Design review of a minibinder against a cyanovirin-N domain-containing protein

The starting design was a 64-residue minibinder that laid two helices against a cyanovirin-N domain-containing protein from Erythrobacteraceae. All structures here were predicted, and every binding outcome was computed from them rather than measured.

Target sequence, possibly one domain of the protein: MLFLSVLLAAPLANQAVDSQRYSGDCIYPPELAKRAPETLLLTCQRAEITATSIAFGLAGWDVETRFHGRFDGNRLDLDSVTLTNGRTVAVRGLCQVSYANSRVSTIACTAVSDAEGSLAVNFVRLG

Starting binder: QKYKSPAERELALNVMILIQEFPIYGNKVLLKRGGASEEDVKEYAEHLEEAQKKLKEAQEELAQ

Modelled complex:
Amino acid sequence: MLFLSVLLAAPLANQAVDSQRYSGDCIYPPELAKRAPETLLLTCQRAEITATSIAFGLAGWDVETRFHGRFDGNRLDLDSVTLTNGRTVAVRGLCQVSYANSRVSTIACTAVSDAEGSLAVNFVRLG
Amino acid sequence: QKYKSPAERELALNVMILIQEFPIYGNKVLLKRGGASEEDVKEYAEHLEEAQKKLKEAQEELAQ
Repeated sequence: MLFLSVLLAAPLANQAVDSQRYSGDCIYPPELAKRAPETLLLTCQRAEITATSIAFGLAGWDVETRFHGRFDGNRLDLDSVTLTNGRTVAVRGLCQVSYANSRVSTIACTAVSDAEGSLAVNFVRLG
Repeated sequence: QKYKSPAERELALNVMILIQEFPIYGNKVLLKRGGASEEDVKEYAEHLEEAQKKLKEAQEELAQ
């Protein structure tokens, strides 16, 4: 009798359909670490974009760093980051996604936390 | 409508400088790597020029 309402709610898992992972590398200008020694520069080989987040991991994706926020076009305005240890910290900053011929080409993120310092990512896609 | 305080202004401009230095470096790497289509090379160069312009604007604004 009432079971029809439950079935109709199940198809709205939009986030799973929008998830995409990309292979690449996190790369940095050679002198950046010397200029910004208190900024953690993430090592990565894969990236994932969802409706509300961008995450980075190594090839096996055993751990991840996930930047959360809201998209305004190709810019994700950040409110928090979930670190590899599972802790989520509030941040200010943004991620910028660039596309070449409708394909992700680069993703740059910078996040600042009063408690955890600065975190930055410069992802370049392979292929 | 710009910034709430001088500290917020400095933070925002320094974030913008860094977020532009990254695609400058990334697009230079993509252009140097080779093997990209002519369409991709054109877009990498356009992204590089756009990021360089935004970096210069942020640096000039911060110096004010």

On the binder's first helix, Ile19 rested on target strand residues Leu94, Ala108, Cys109 and Thr110. Binder Phe22 sat among the target's Tyr28, Leu32, Ala108, Ala120, Val121 and Asn122, and binder Tyr25 covered target Ile27 through Pro30. The second helix met the target's Tyr99, Ala100, Asn101 and Arg103.

The first mutant changed binder phenylalanine 22 to proline and tyrosine 25 to phenylalanine. Predicted affinity was far lower than for the start, and the binder could not be placed reliably. Proline removes an aromatic ring and can distort a helix, making it the likelier cause, though the edits were not separated.

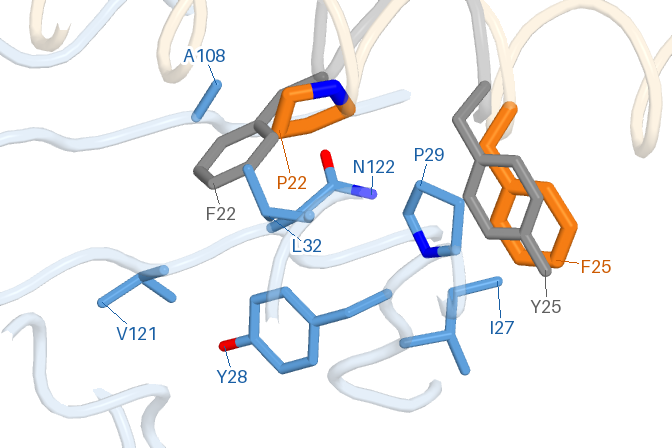
Phenylalanine 22 to proline and tyrosine 25 to phenylalanine near target Tyr28, Leu32 and Asn122, with old side chains gray, new ones orange and target residues blue. Each close-up shows one of several predicted models, with close polar atoms joined by dashes; the description keeps to bonds found in a majority of the models.

Changing glycine 26 to alanine left computed binding about the same. The added methyl group on the first helix reached target Thr106, while binder Asp40 and Glu43 lost contacts with target Asn101, possibly an even trade.

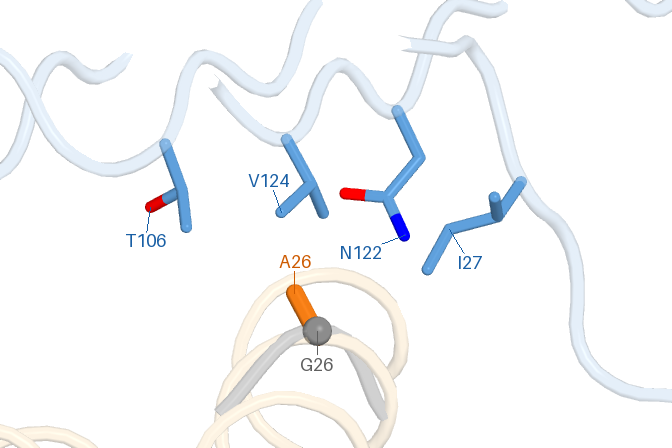
Glycine 26 to alanine, with target Ile27, Thr106 and Asn122.

With leucine 11 to methionine, predicted affinity hardly moved. Leucine had rested against target Val112, whereas methionine only grazed it and Arg92, suggesting that this contact early in the first helix contributed little.

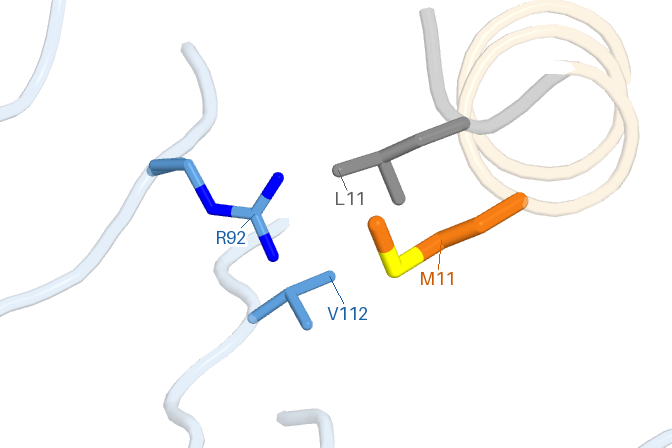
Leucine 11 to methionine, with target Arg92 and Val112.

Phenylalanine 22 to asparagine with glutamate 43 to tyrosine was computed to be very unfavorable. No dependable pose emerged. A small polar amide probably suited the ring's largely nonpolar surroundings poorly, but the bulky tyrosine on the second helix may also have contributed.

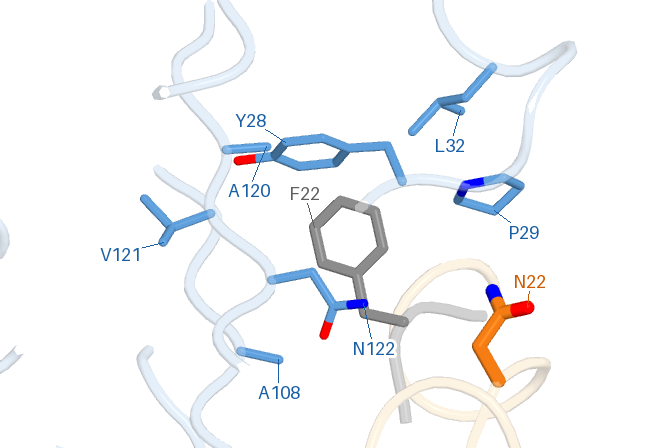
Phenylalanine 22 to asparagine, laid onto the earlier design's pose, with target Tyr28, Leu32 and Ala108.

For glutamate 43 to aspartate with histidine 47 to asparagine, computed binding went up, and this mutant became the running best. Both smaller side chains kept their hydrogen bonds to the target backbone, Asp43 at Asn101 and Asn47 at Tyr99, while shedding some packing. Binder Gln20 gained a hydrogen bond to target Gln96, and binder Asp40 lost its bond to Asn101. Shorter polar groups may have let the helices settle better, though neither edit can be credited alone.

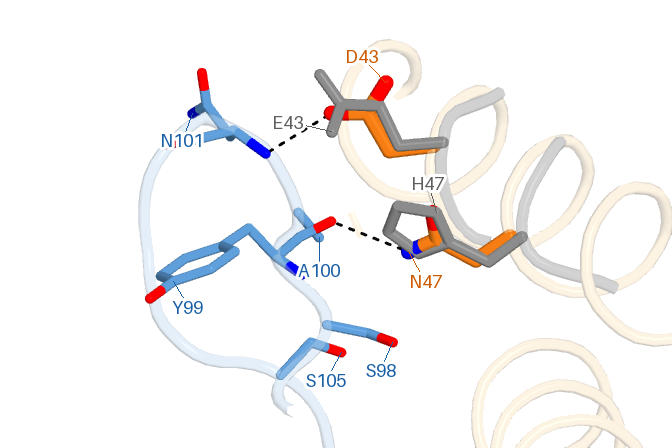
Glutamate 43 to aspartate and histidine 47 to asparagine, with target Tyr99, Ala100 and Asn101.

On that background, aspartate 40 to glutamate was computed to be neutral. Either acid formed the salt bridge from the second helix to target Arg103, so length seemed unimportant there.

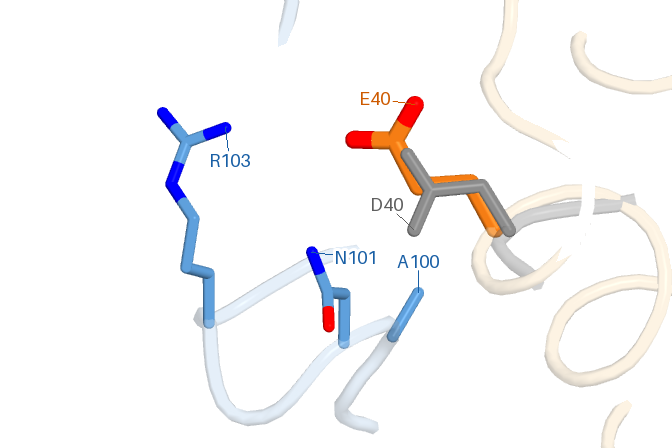
Aspartate 40 to glutamate, with target Asn101 and Arg103.

Phenylalanine 22 to tyrosine sent computed binding sharply down. The ring still met target Leu32, Ala108, Ala120 and Asn122, but lost Tyr28, Pro29 and Val121. This lone edit added only a hydroxyl, which suggests that the site lacked room for it or could not repay the cost of burying it.

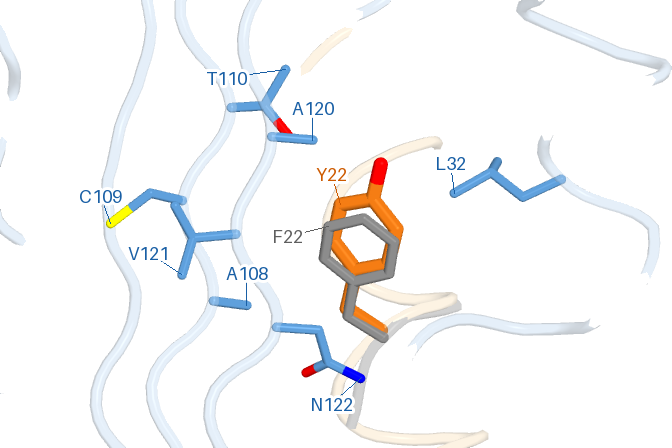
Phenylalanine 22 to tyrosine, with target Leu32, Ala108 and Ala120.

The mutant with glutamate 21 to aspartate and aspartate 43 to serine had lower predicted affinity. Binder Asp21 kept the salt bridge to target Arg35, and Ser43 kept the contacts with target Ala100 and Asn101, so the contacts did not explain the decline.

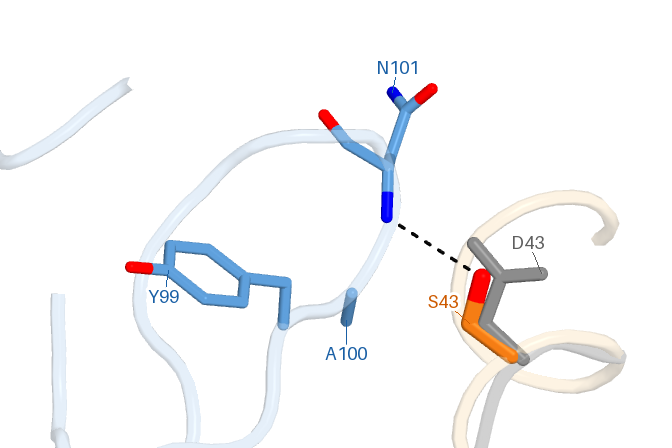
Aspartate 43 to serine, with target Tyr99, Ala100 and Asn101.

Phenylalanine 22 to tryptophan with asparagine 47 to arginine made predicted affinity much lower. The binder's placement became uncertain. Both replacements were larger, so crowding at either helix was plausible.

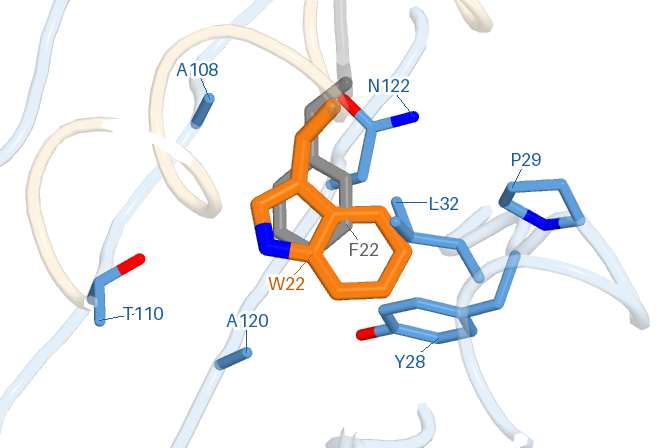
Phenylalanine 22 to tryptophan, with target Tyr28, Leu32 and Ala120.

Arginine 9 to lysine with valine 15 to aspartate was computed to be favorable, and both edits entered the running best. Binder residue 9 had no lasting target contact in either form. Asp15 stayed against target Thr110 and added a hydrogen bond to target Ser118. Binder Lys4 gained a salt bridge to target Asp114, although binder Glu8 also approached that acid and Gln20 lost its hydrogen bond. The new polar contacts may explain the gain, but Asp15 was not tested alone.

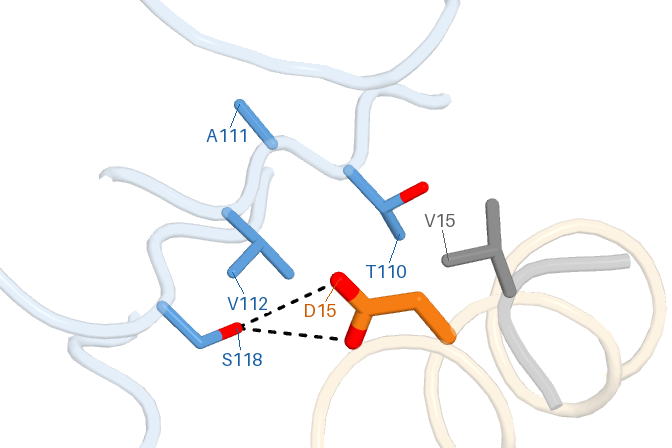
Valine 15 to aspartate, with target Thr110, Val112 and Ser118.

After proline 23 to valine, predicted affinity was higher, and this mutant became the running best. Valine, like proline, only brushed the target's strands, but contacts shifted elsewhere. Binder Asp15 formed a salt bridge with target Arg92, Leu11 moved from target Val112 to Arg92, and Ile19 reached target Gln96. Binder Lys4 and Glu8 left target Asp114. Removing a proline from within the helix probably let it reseat.

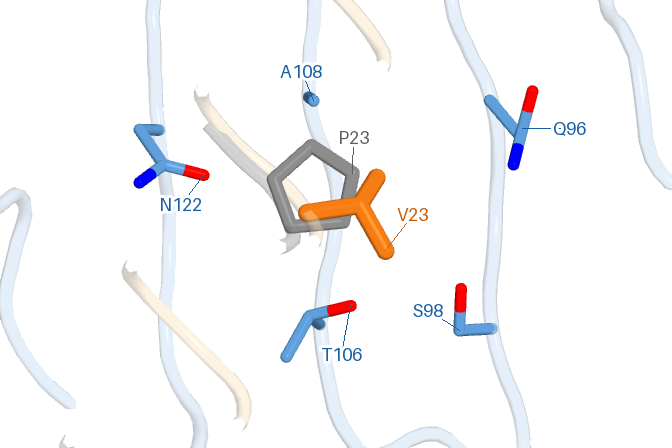
Proline 23 to valine, with target Gln96, Ser98 and Ala108.

With valine 23 to histidine and tyrosine 25 to isoleucine, computed binding went down steeply. His23 gained hydrogen bonds to target Gln96 and Thr106, but Ile25 retained only target Pro29. On the second helix, Asp40 lost its salt bridge and Asp43 its hold on target Ala100 and Asn101. The local gains apparently could not offset these losses.

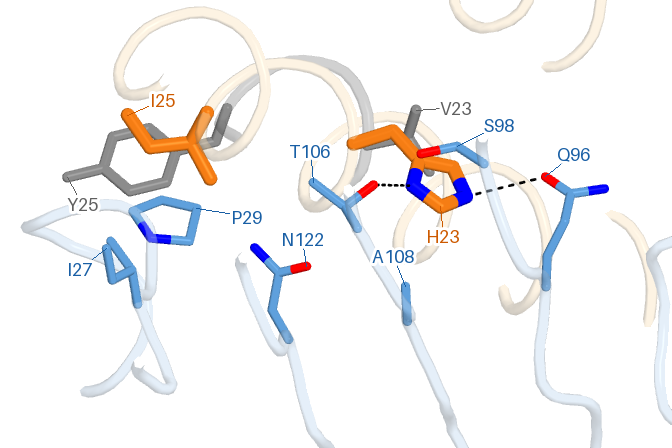
Valine 23 to histidine and tyrosine 25 to isoleucine, with target Pro29, Gln96 and Thr106.

Glutamate 21 to isoleucine with tyrosine 25 to glutamate left predicted affinity roughly level, and neither edit was kept. The salt bridge to target Arg35 disappeared, while binder Glu25 still lay against target Tyr28 and Pro29. In this pairing, at least, neither that bridge nor an aromatic ring at 25 appeared essential.

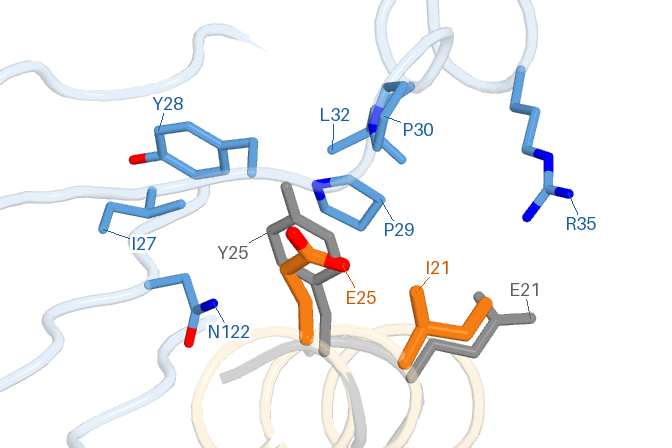
Glutamate 21 to isoleucine and tyrosine 25 to glutamate, with target Tyr28, Pro29 and Arg35.

Aspartate 15 to leucine with glutamine 20 to histidine made little difference to computed binding. Leu15 kept target Thr110 but gave up the Arg92 salt bridge, and His20 lacked the hydrogen bond to target Gln96 that glutamine had by then regained. New packing of binder Met16 against target Leu94 may have compensated.

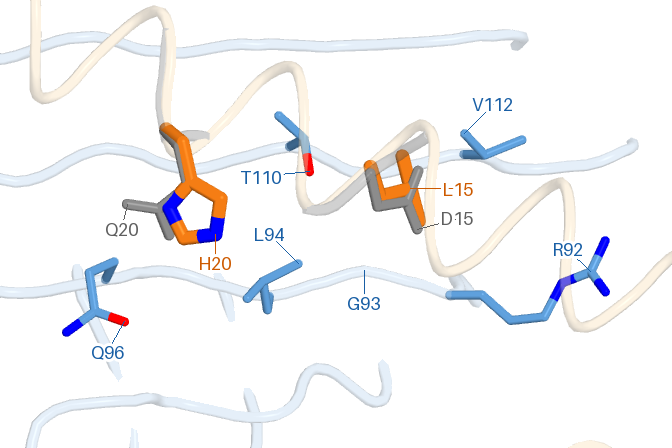
Aspartate 15 to leucine and glutamine 20 to histidine, with target Arg92, Gln96 and Thr110.

Tyrosine 25 to alanine with glutamate 39 to glycine was computed to be strongly unfavorable. Ala25 reached only target Pro29, and Gly39 no longer met target Asn101. Binder Asp40 and Asp43 also lost target Arg103 and Ala100, respectively. Glycine may have loosened the second helix, compounding the reduced packing of the first.

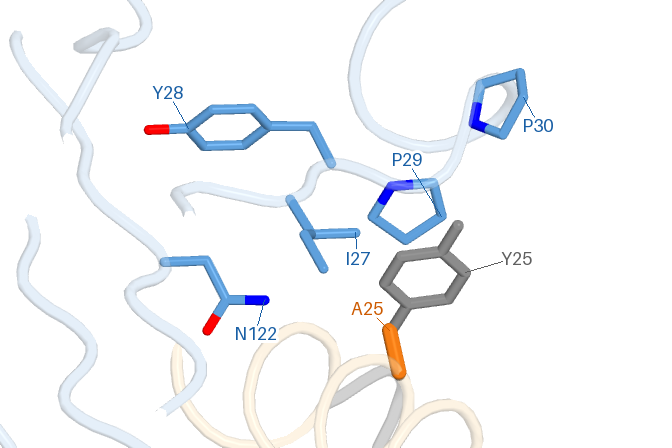
Tyrosine 25 to alanine, with target Ile27, Tyr28, Pro29 and Pro30.

For leucine 11 to arginine with isoleucine 19 to serine, predicted affinity was lower. Arg11 put a positive charge beside target Arg92, and Ser19 only skimmed target Leu94, Ala108 and Thr110, which isoleucine had covered. Repulsion, lost hydrophobic packing or both could account for the result.

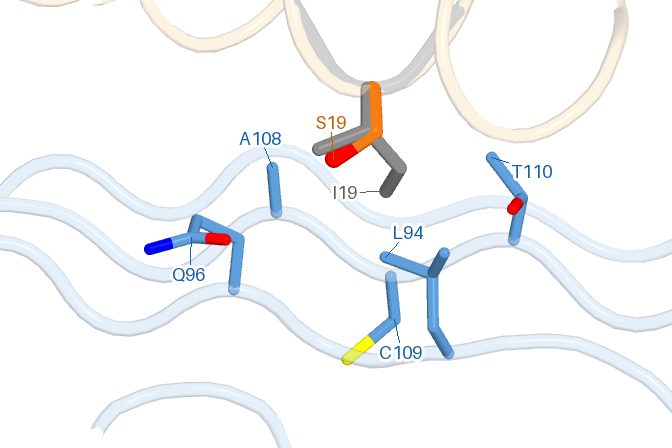
Isoleucine 19 to serine, with target Leu94, Ala108 and Thr110.

Phenylalanine 22 to glutamine with arginine 33 to lysine brought computed binding far down. Lys33 preserved the contact with target Leu126. Gln22 hydrogen-bonded to the backbone of target Val121 but kept packing only with Leu32 and Asn122, and binder Asp40 and Asp43 lost their contacts. The missing ring was the likelier cause.

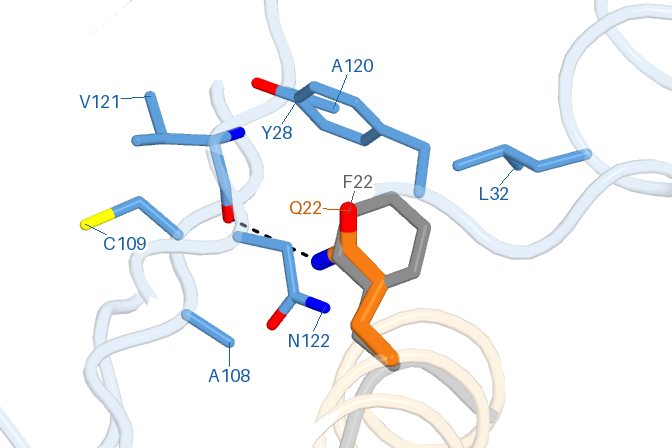
Phenylalanine 22 to glutamine, with target Leu32, Val121 and Asn122.

The best design overall carried arginine 9 to lysine, valine 15 to aspartate, proline 23 to valine, glutamate 43 to aspartate and histidine 47 to asparagine. Its predicted affinity was far higher than the start's, and its interface was modelled with confidence.

Final binder: QKYKSPAEKELALNDMILIQEFVIYGNKVLLKRGGASEEDVKDYAENLEEAQKKLKEAQEELAQ

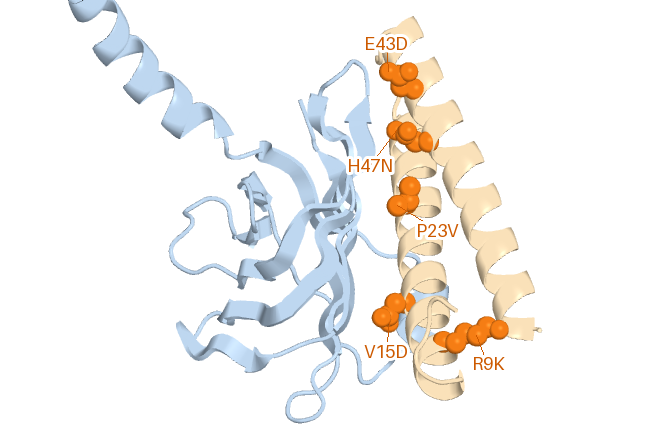
The final complex, with the target pale blue, the binder pale orange and side chains that differ from the start as orange spheres.

Above all, the predictions favored phenylalanine at binder position 22, between target Leu32 and the strands bearing Ala108 and Ala120. Every mutant that replaced it fared far worse, even with tyrosine as the sole edit. They also favored valine over proline at 23 and, on evidence from paired edits, a hydrophobic side chain at 19 and aspartate at 15, although leucine there was tolerated. At 25, tyrosine or glutamate maintained packing on target Tyr28 and Pro29, whereas isoleucine and alanine appeared only in much poorer mutants.

On the second helix, the predictions favored short hydrogen-bonding side chains, Asp43 and Asn47, against the target backbone, and accepted either acid at 40 opposite target Arg103. They argued against disturbing that patch and, more tentatively because the edits came in pairs, against glycine at binder position 39, serine at 19 or 43, and a positive charge facing target Arg92.